Mutations in a minibinder against GrdX

The target was the GrdX protein from Eubacteriales, in a sequence that may represent a single domain of it. The site consisted mainly of a helix near the target's C-terminus and the loops beside it.

Target sequence: MEGKIIMVTNNPALKQSHYPDVEKIYIEEKGIQNVLCYVRDQIHKGHRLLTHPLSGSLKPNENPYKSILISKNCVQVDFAQLEIVENCIESARKFIEGKRLPDYGQKVMNDFMIVDKTIIESGLKK

Starting binder, 63 residues: QSLRERILEKMKKMPKYRDMAKALSGAKTMEELVKKAIEYYEKNGVKDGPEAVSYLFTTLANQ

In silico complex, binder last:
Amino acid sequence: MEGKIIMVTNNPALKQSHYPDVEKIYIEEKGIQNVLCYVRDQIHKGHRLLTHPLSGSLKPNENPYKSILISKNCVQVDFAQLEIVENCIESARKFIEGKRLPDYGQKVMNDFMIVDKTIIESGLKK
Amino acid sequence: QSLRERILEKMKKMPKYRDMAKALSGAKTMEELVKKAIEYYEKNGVKDGPEAVSYLFTTLANQ
Repeated sequence: MEGKIIMVTNNPALKQSHYPDVEKIYIEEKGIQNVLCYVRDQIHKGHRLLTHPLSGSLKPNENPYKSILISKNCVQVDFAQLEIVENCIESARKFIEGKRLPDYGQKVMNDFMIVDKTIIESGLKK
Repeated sequence: QSLRERILEKMKKMPKYRDMAKALSGAKTMEELVKKAIEYYEKNGVKDGPEAVSYLFTTLANQ
């Protein structure tokens, strides 16, 4: 890709990280909703998803940390990708209305940061 | 108990995850566990391995 990749993340483990040809947008709030909405807005501007925002028929999950890769280059808006992100936002909204983020303790929360980081790093190598 | 230990413990008790649990049992860090899980899913033809791992591990952590 001639252009760079944009990583949109709320993961504190990635706040100070640097990767070649990756620009980072850090979202301060925990929870996946703000990350998804930011990505949705960028897709409206012509950025493209490079990673899937949520797995399949996705389940509300307890991991508040989410990272998504999008293209730096803008092209014609891809409405199929927009639909994908909108479905993910709706699923996340239903989960958030339940106020279900359990208090795992810091050790487990740190492990969730590692899960998200490891997954998004696998996307950078592709 | 760490998330890694919780996940492995639960997988070992579930018949459908016993083979996967065996494949992952050598992981000594959370990072290694995630990498091995992604590799396992991709080797077994799962299309979006990383996302499947995220879903599985989060689901098991919530039990």

All structures and outcomes described here were computed rather than measured, and remain unverified predictions.

In the starting complex, binder Leu3 in helix 1, Met30, Val34 and Lys35 in helix 3, and Ala61 in helix 4 lay against the target helix, between Val108 and Thr118. Binder Glu51, Tyr55, Thr58 and Asn62, all in helix 4, faced the target stretch from His52 to Asn63. Each step mutated the best design so far and was compared with it. Mutations always refer to the binder.

1. The interface with the target after L3Q was predicted to be far less stable. Binder Leu3 had rested against target Val108, Asp111 and Phe112, with a backbone hydrogen bond to Asp111. With glutamine there, the binder could not be placed reliably on the target. A polar amide was presumably a poor substitute for leucine beside valine and phenylalanine, and Leu3 stayed.

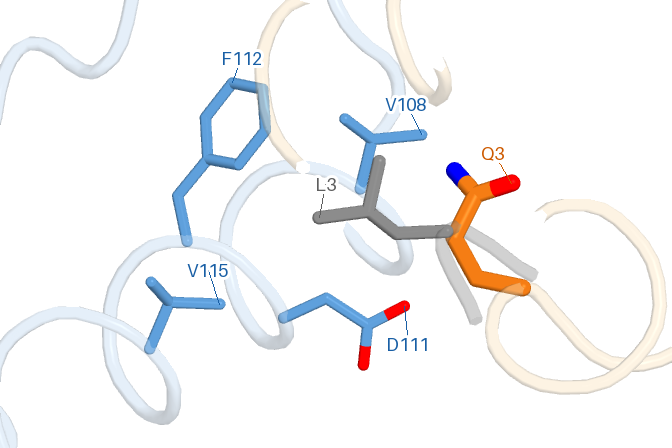
L3Q beside target Val108, Asp111, Phe112 and Val115, with the old side chain in gray, the new one in orange and target residues in blue. In every panel, a dashed line is a polar contact in that particular model; the discussion ignores those that don't recur across predictions.

2. E51G was evaluated next, and the result was a tighter predicted binder than the best design so far. In helix 4, binder Glu51 had lain against target His52 and Ser55 and made a backbone hydrogen bond to Ser55, whereas glycine only grazed Ser55. Further along, binder Asn62 moved its packing from target Glu62 to Tyr104. Removing the side chain may have let the helix settle more favorably. E51G was carried forward.

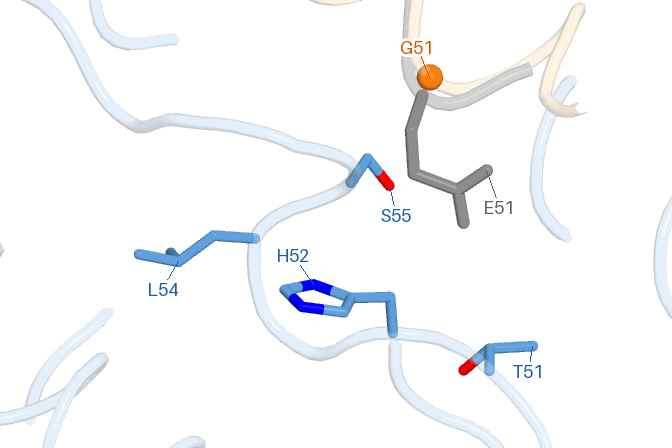
E51G with target Thr51, His52, Leu54 and Ser55.

3. Carrying Y55F, the modelled complex appeared about as stable as the best design so far. Binder Tyr55, in helix 4, had no consistent contact at this stage, while phenylalanine leaned on target Leu58. The added nonpolar contact brought no evident benefit, and tyrosine was retained.

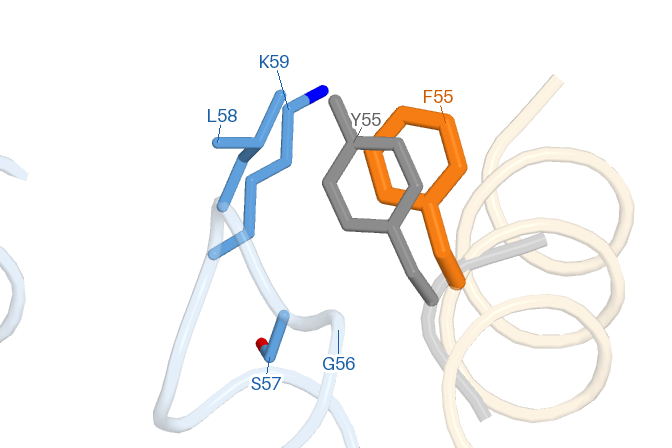
Y55F with target Gly56, Ser57, Leu58 and Lys59.

4. Relative to the best design so far, M30I was predicted to bind about the same. At this helix 3 position, methionine and isoleucine both covered target Asp111, Ile114 and Val115, and binder Asn62 picked up a contact with target Pro102. Isoleucine seemed an adequate hydrophobic replacement, but it was not adopted.

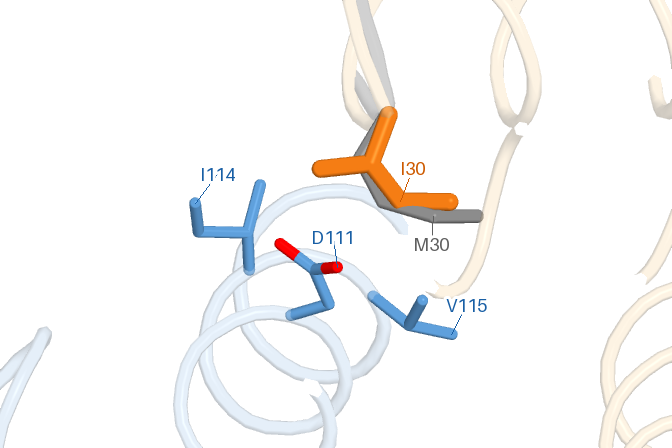
M30I with target Asp111, Ile114 and Val115.

5. After A61Q, the computed interface was far less stable. Binder Ala61, near the end of helix 4, had sat against target Phe112, and glutamine reached target Tyr104 as well. Binder Glu42 gained a salt bridge with target Lys126, but binder Leu3 lost target Val108. The longer polar side chain may have crowded the aromatic patch and disturbed the packing of helix 1. Ala61 stayed.

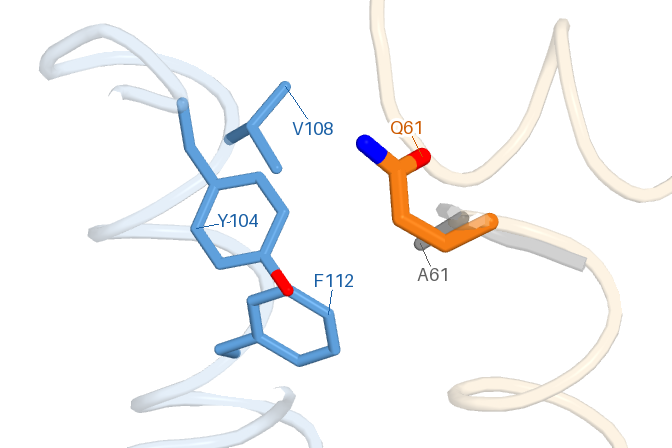
A61Q with target Tyr104, Val108 and Phe112.

6. V34A gave a binder expected to be about as tight as the best design so far. Binder Val34, in helix 3, had touched target Val115 and Thr118, and alanine kept only Thr118. Binder Phe57 now met target Val115, which may have compensated for the smaller side chain. The mutation was not kept.

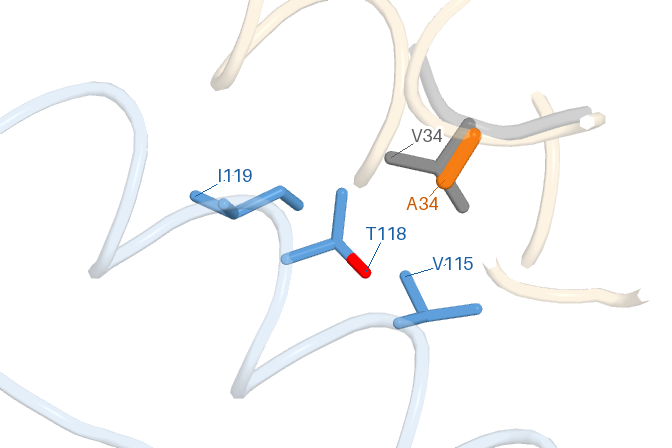
V34A with target Val115, Thr118 and Ile119.

7. Carrying E31D+A61S+N62A, the modelled complex appeared far less stable. In helix 3, binder Glu31 had been near the like-charged target Glu121, while aspartate just brushed target Ile114 and Thr118. In helix 4, Ser61 still met target Phe112, but Ala62 gave up asparagine's hydrogen bond and packing with target Tyr104 and scarcely reached target Glu62. Binder Tyr55 gained target Ser57, while binder Leu3 and Thr58 lost target Val108 and Phe112, respectively. The losses around the aromatic residues were a plausible cause, though no mutation could be blamed individually. All were dropped.

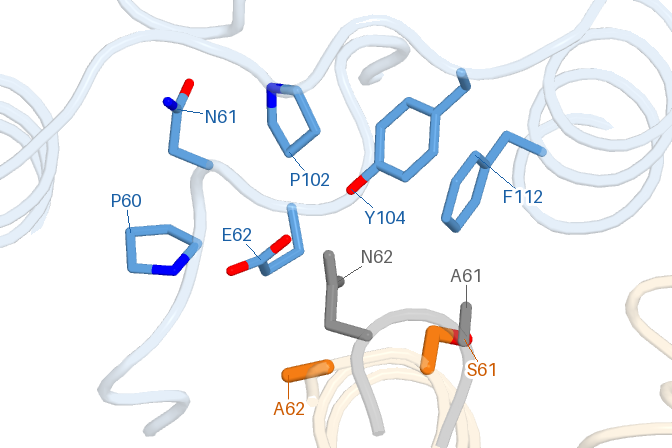
A61S+N62A with target Asn61, Glu62, Pro102, Tyr104 and Phe112.

8. Relative to the best design so far, P50Y was predicted to bind far worse. Binder Pro50, early in helix 4, had rested on target Ile119. Tyrosine kept that contact, extended to target Ser122 and Lys126, and hydrogen-bonded to the lysine. These gains did not explain the result, although proline's compact, rigid ring may have helped shape the start of the helix. Pro50 stayed.

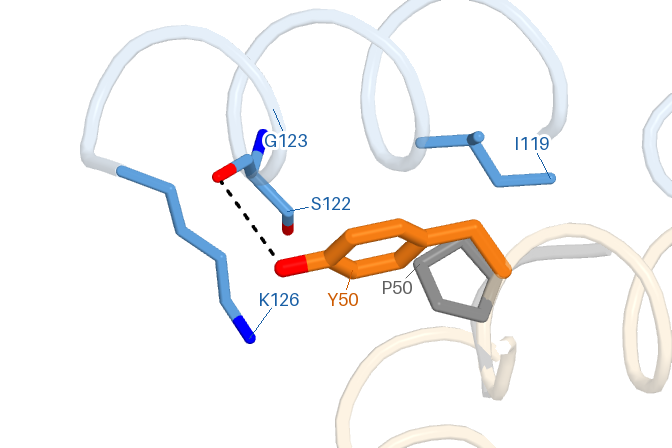
P50Y with target Ile119, Ser122, Gly123 and Lys126.

9. The interface after I38Y was computed to be far less stable. Binder Ile38, in helix 3, had lightly touched target Ile119 and Ser122. Tyrosine pressed against Ser122, and binder Val53 and Phe57 gained contacts with target Ile119 and Val115, respectively. The contacts again offered no clear cause; the ring may have been too bulky for this position. The mutation was discarded.

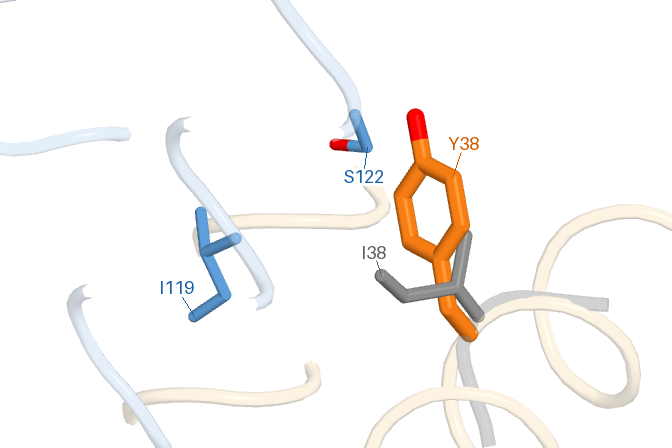
I38Y with target Ile119 and Ser122.

10. V34L+K35L+P50F produced a far looser predicted binder than the best design so far. Binder Val34 had contacted target Val115 and Thr118, binder Lys35 target Thr118, and binder Pro50 target Ile119. The variant had no dependable bound arrangement. Extra bulk against the target helix was a possible cause, in keeping with P50Y, but the mutations could not be separated and none was kept.

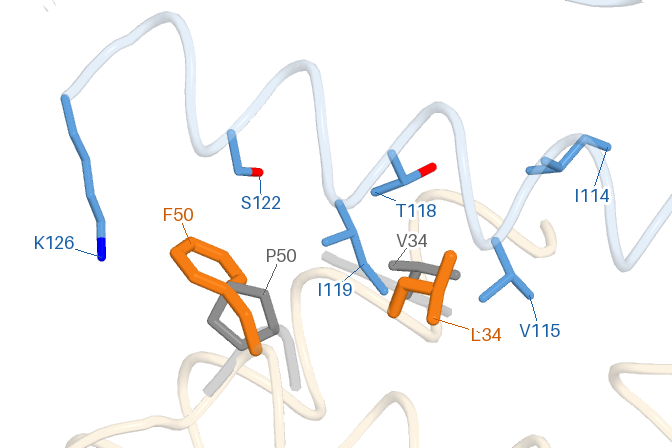
V34L+P50F with target Val115, Thr118, Ile119, Ser122 and Lys126.

11. Carrying E31K, the modelled complex appeared less stable. The mutation removed the like-charge pairing of binder Glu31 with target Glu121, yet lysine only skimmed target Ile114, Thr118 and Glu121 and formed no salt bridge. Binder Lys35 also came close to target Lys125, so one repulsion may simply have replaced another. Glu31 stayed.

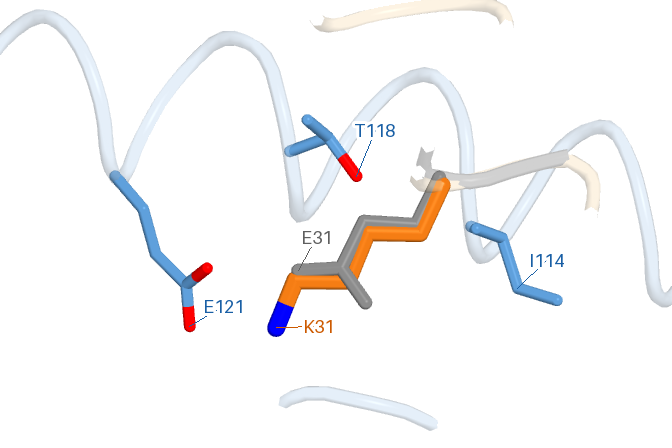
E31K with target Ile114, Thr118 and Glu121.

12. Relative to the best design so far, G51A was expected to bind worse. Alanine sat against target Ser55, which glycine had hardly reached, and binder Thr58 lost target Phe112. Together with step 2, this suggested that a side chain pressed against Ser55 held helix 4 in a less favorable position. Glycine was retained.

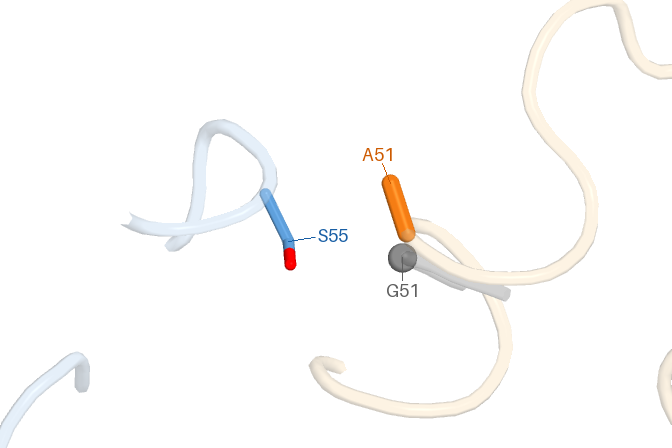
G51A with target Ser55.

13. After M30L, the predicted interface was less stable. Like methionine, leucine covered target Asp111, Ile114 and Val115. Binder Tyr55 and Asn62 gained target Ser57 and Glu62, respectively, but binder Leu3 lost target Val108 and binder Thr58 lost target Phe112. Because isoleucine had been tolerated, the difference probably lay in side-chain shape. Met30 stayed.

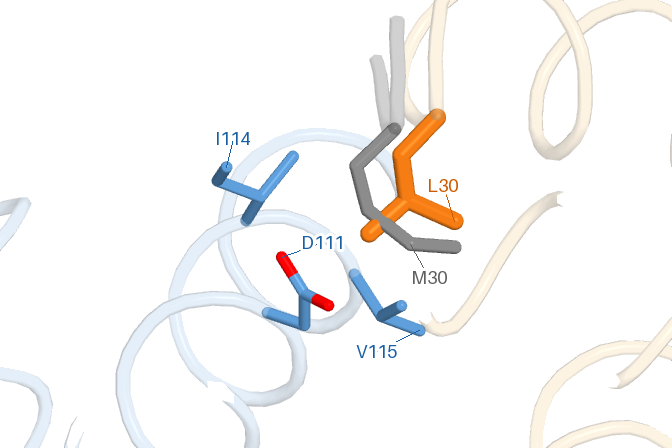
M30L with target Asp111, Ile114 and Val115.

14. S54R was evaluated next, and the result was a tighter predicted binder than the best design so far. Binder Ser54, in helix 4, had made only glancing contact with target Ile119. Arginine lay along target Gly56 and Ile119, formed a salt bridge with target Asp116, and hydrogen-bonded to target Ser57 and the backbone of target Tyr65. Binder Asp48 and Thr58 gained hydrogen bonds to target Ser55 and Asn63, respectively, though Thr58 lost target Phe112. Arginine's reach and charged tip apparently tied the target's helix and loops to the binder, outweighing the approach of binder Arg54 to target Lys66 and of binder Lys35 to target Lys125. S54R was carried forward.

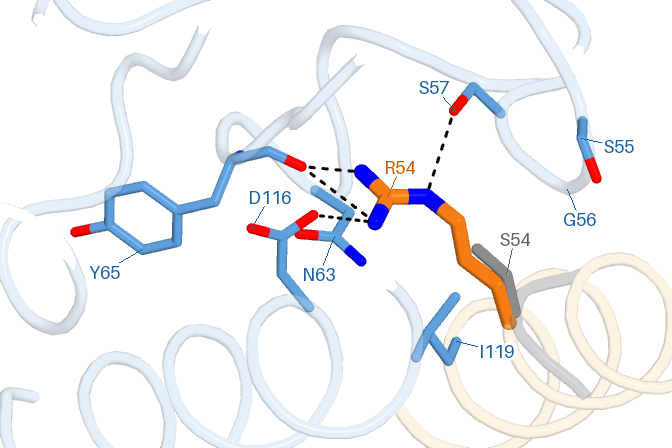
S54R with target Gly56, Ser57, Tyr65, Asp116 and Ile119.

15. Carrying R54D, the modelled complex appeared less stable. Aspartate still touched target Ile119 and hydrogen-bonded to target Asn63, but arginine's links to target Gly56, Ser57, Tyr65 and Asp116 were gone, as was the bond from binder Thr58 to Asn63. Relief of the repulsions with target Lys66 and Lys125 did not seem to compensate. This supported a long, positive side chain near target Asp116, and Arg54 stayed.

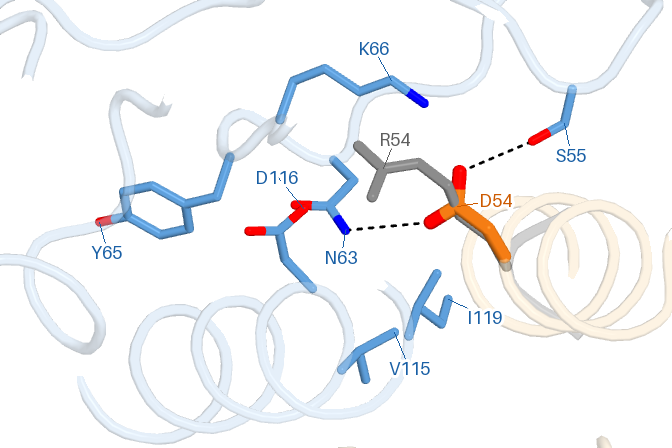
R54D with target Asn63, Tyr65, Lys66, Asp116 and Ile119.

16. Relative to the best design so far, M14Q+R18Q+G51E was predicted to bind better. Binder positions 14, in a loop, and 18, in helix 2, had no lasting target contact before or after. Binder Gly51 had grazed target Ser55 and Gly56, whereas the restored glutamate formed a salt bridge with target Lys66. Binder Tyr55 gained target Ser57, while binder Asp48, Arg54 and Ala61 lost their contacts with target Ser55, Gly56 and Phe112, respectively. With Arg54 present, Glu51 thus had a different partner than at the start, and it may have offset the repulsion between that arginine and target Lys66. Its contribution was not isolated from those of the glutamines. All three mutations were carried forward.

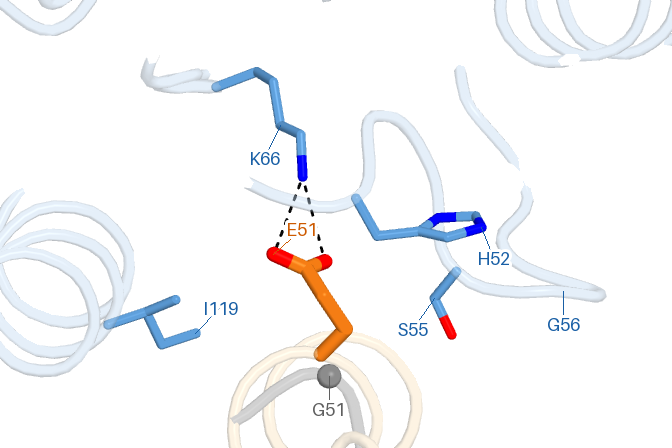
G51E with target His52, Ser55, Gly56 and Lys66.

17. The interface after L3M+K35R+F57N was computed to be far less stable. Binder Met3 kept only a faint touch on target Asp111 in place of leucine's packing, and binder Arg35 scarcely met target Thr118, where lysine had rested. In helix 4, Phe57 had brushed target Val115, while asparagine hydrogen-bonded to target Asn61 and Asn63 and lay against them and Phe112. The binder shifted, bringing its Pro50, Val53 and Thr58 to target Ser55, Ile119 and Glu62, respectively. Its Met30 lost target Val115, its Pro50 lost target Ile119, and its Glu51 lost the salt bridge. The new contacts seemed a poor exchange, though the mutation responsible was unclear. None was kept.

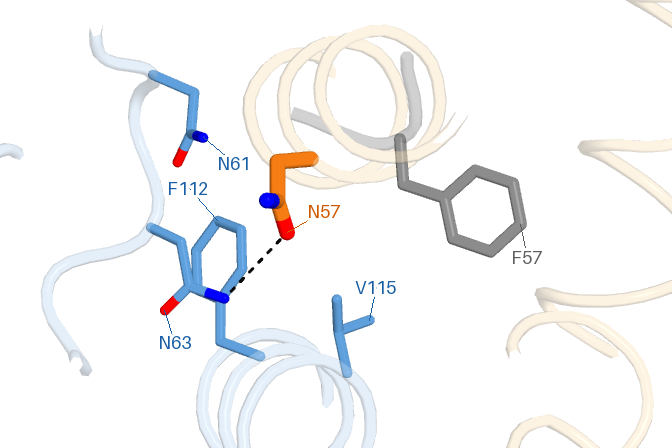
F57N with target Asn61, Asn63, Phe112 and Val115.

18. M30R+V34K+P50W gave a binder expected to be far looser than the best design so far. Binder Met30, Val34 and Pro50 had together covered target Asp111, Ile114, Val115, Thr118 and Ile119, and no trustworthy placement emerged for the variant. Long charged side chains and a large ring probably suited this largely nonpolar surface poorly, but their separate effects were unknown. The mutations were discarded.

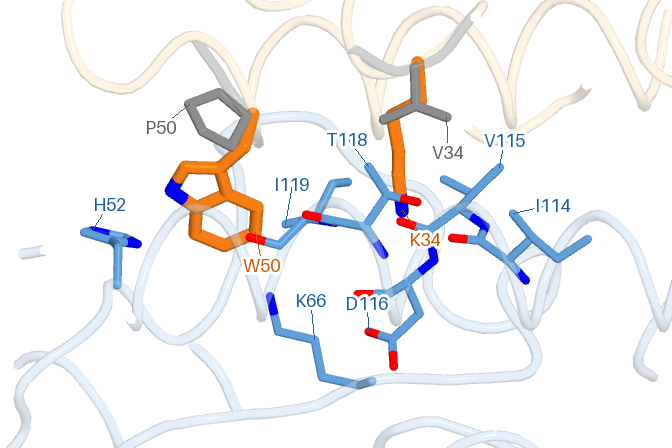
V34K+P50W, with the variant laid onto the earlier design's pose, beside target Ile114, Val115, Asp116, Thr118 and Ile119.

The best design overall came from step 16 and differed from the start by M14Q+R18Q+S54R, since position 51 had returned to glutamate. It was predicted to bind far better than the starting design, and its interface was modelled with confidence.

Final binder: QSLRERILEKMKKQPKYQDMAKALSGAKTMEELVKKAIEYYEKNGVKDGPEAVRYLFTTLANQ

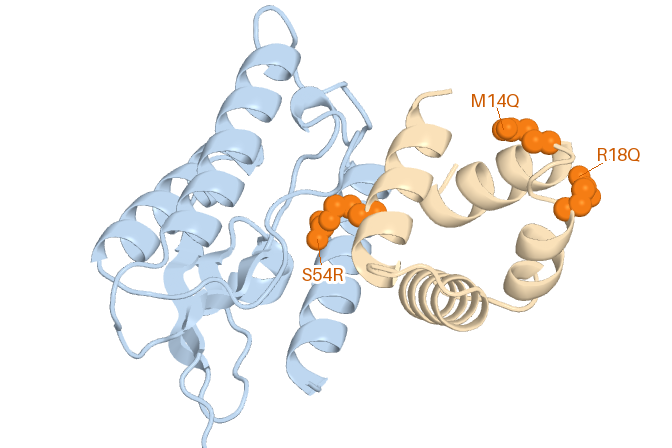
The whole final complex, with the target in pale blue, the binder in pale orange and the side chains that differ from the start as orange spheres.

The predictions favored a binder that combined closely fitted hydrophobic packing on the target helix with polar links to the adjoining loops. The packing came from binder Leu3 on target Val108 and Phe112, methionine or isoleucine at binder position 30 on target Ile114 and Val115, valine or alanine at binder position 34 by target Thr118, and binder Pro50 on target Ile119.

On helix 4, the predictions favored arginine at position 54, reaching target Asp116 and the backbone of target Tyr65. Binder position 51 depended on context: glycine did best before Arg54 was present, while glutamate paired with target Lys66 in the final design. Binder Thr58 and Asn62 supplied hydrogen bonds to target Asn63 and Tyr104, and binder position 55 accepted tyrosine or phenylalanine.

The predictions disfavored glutamine at binder positions 3 and 61, tyrosine at 38 and 50, leucine at 30, lysine at 31 and aspartate in place of Arg54, along with combinations that put large rings and longer or charged side chains against the target helix. Added contacts alone were a poor guide, and every variant in which binder Leu3 was seen to leave target Val108 was predicted to bind worse.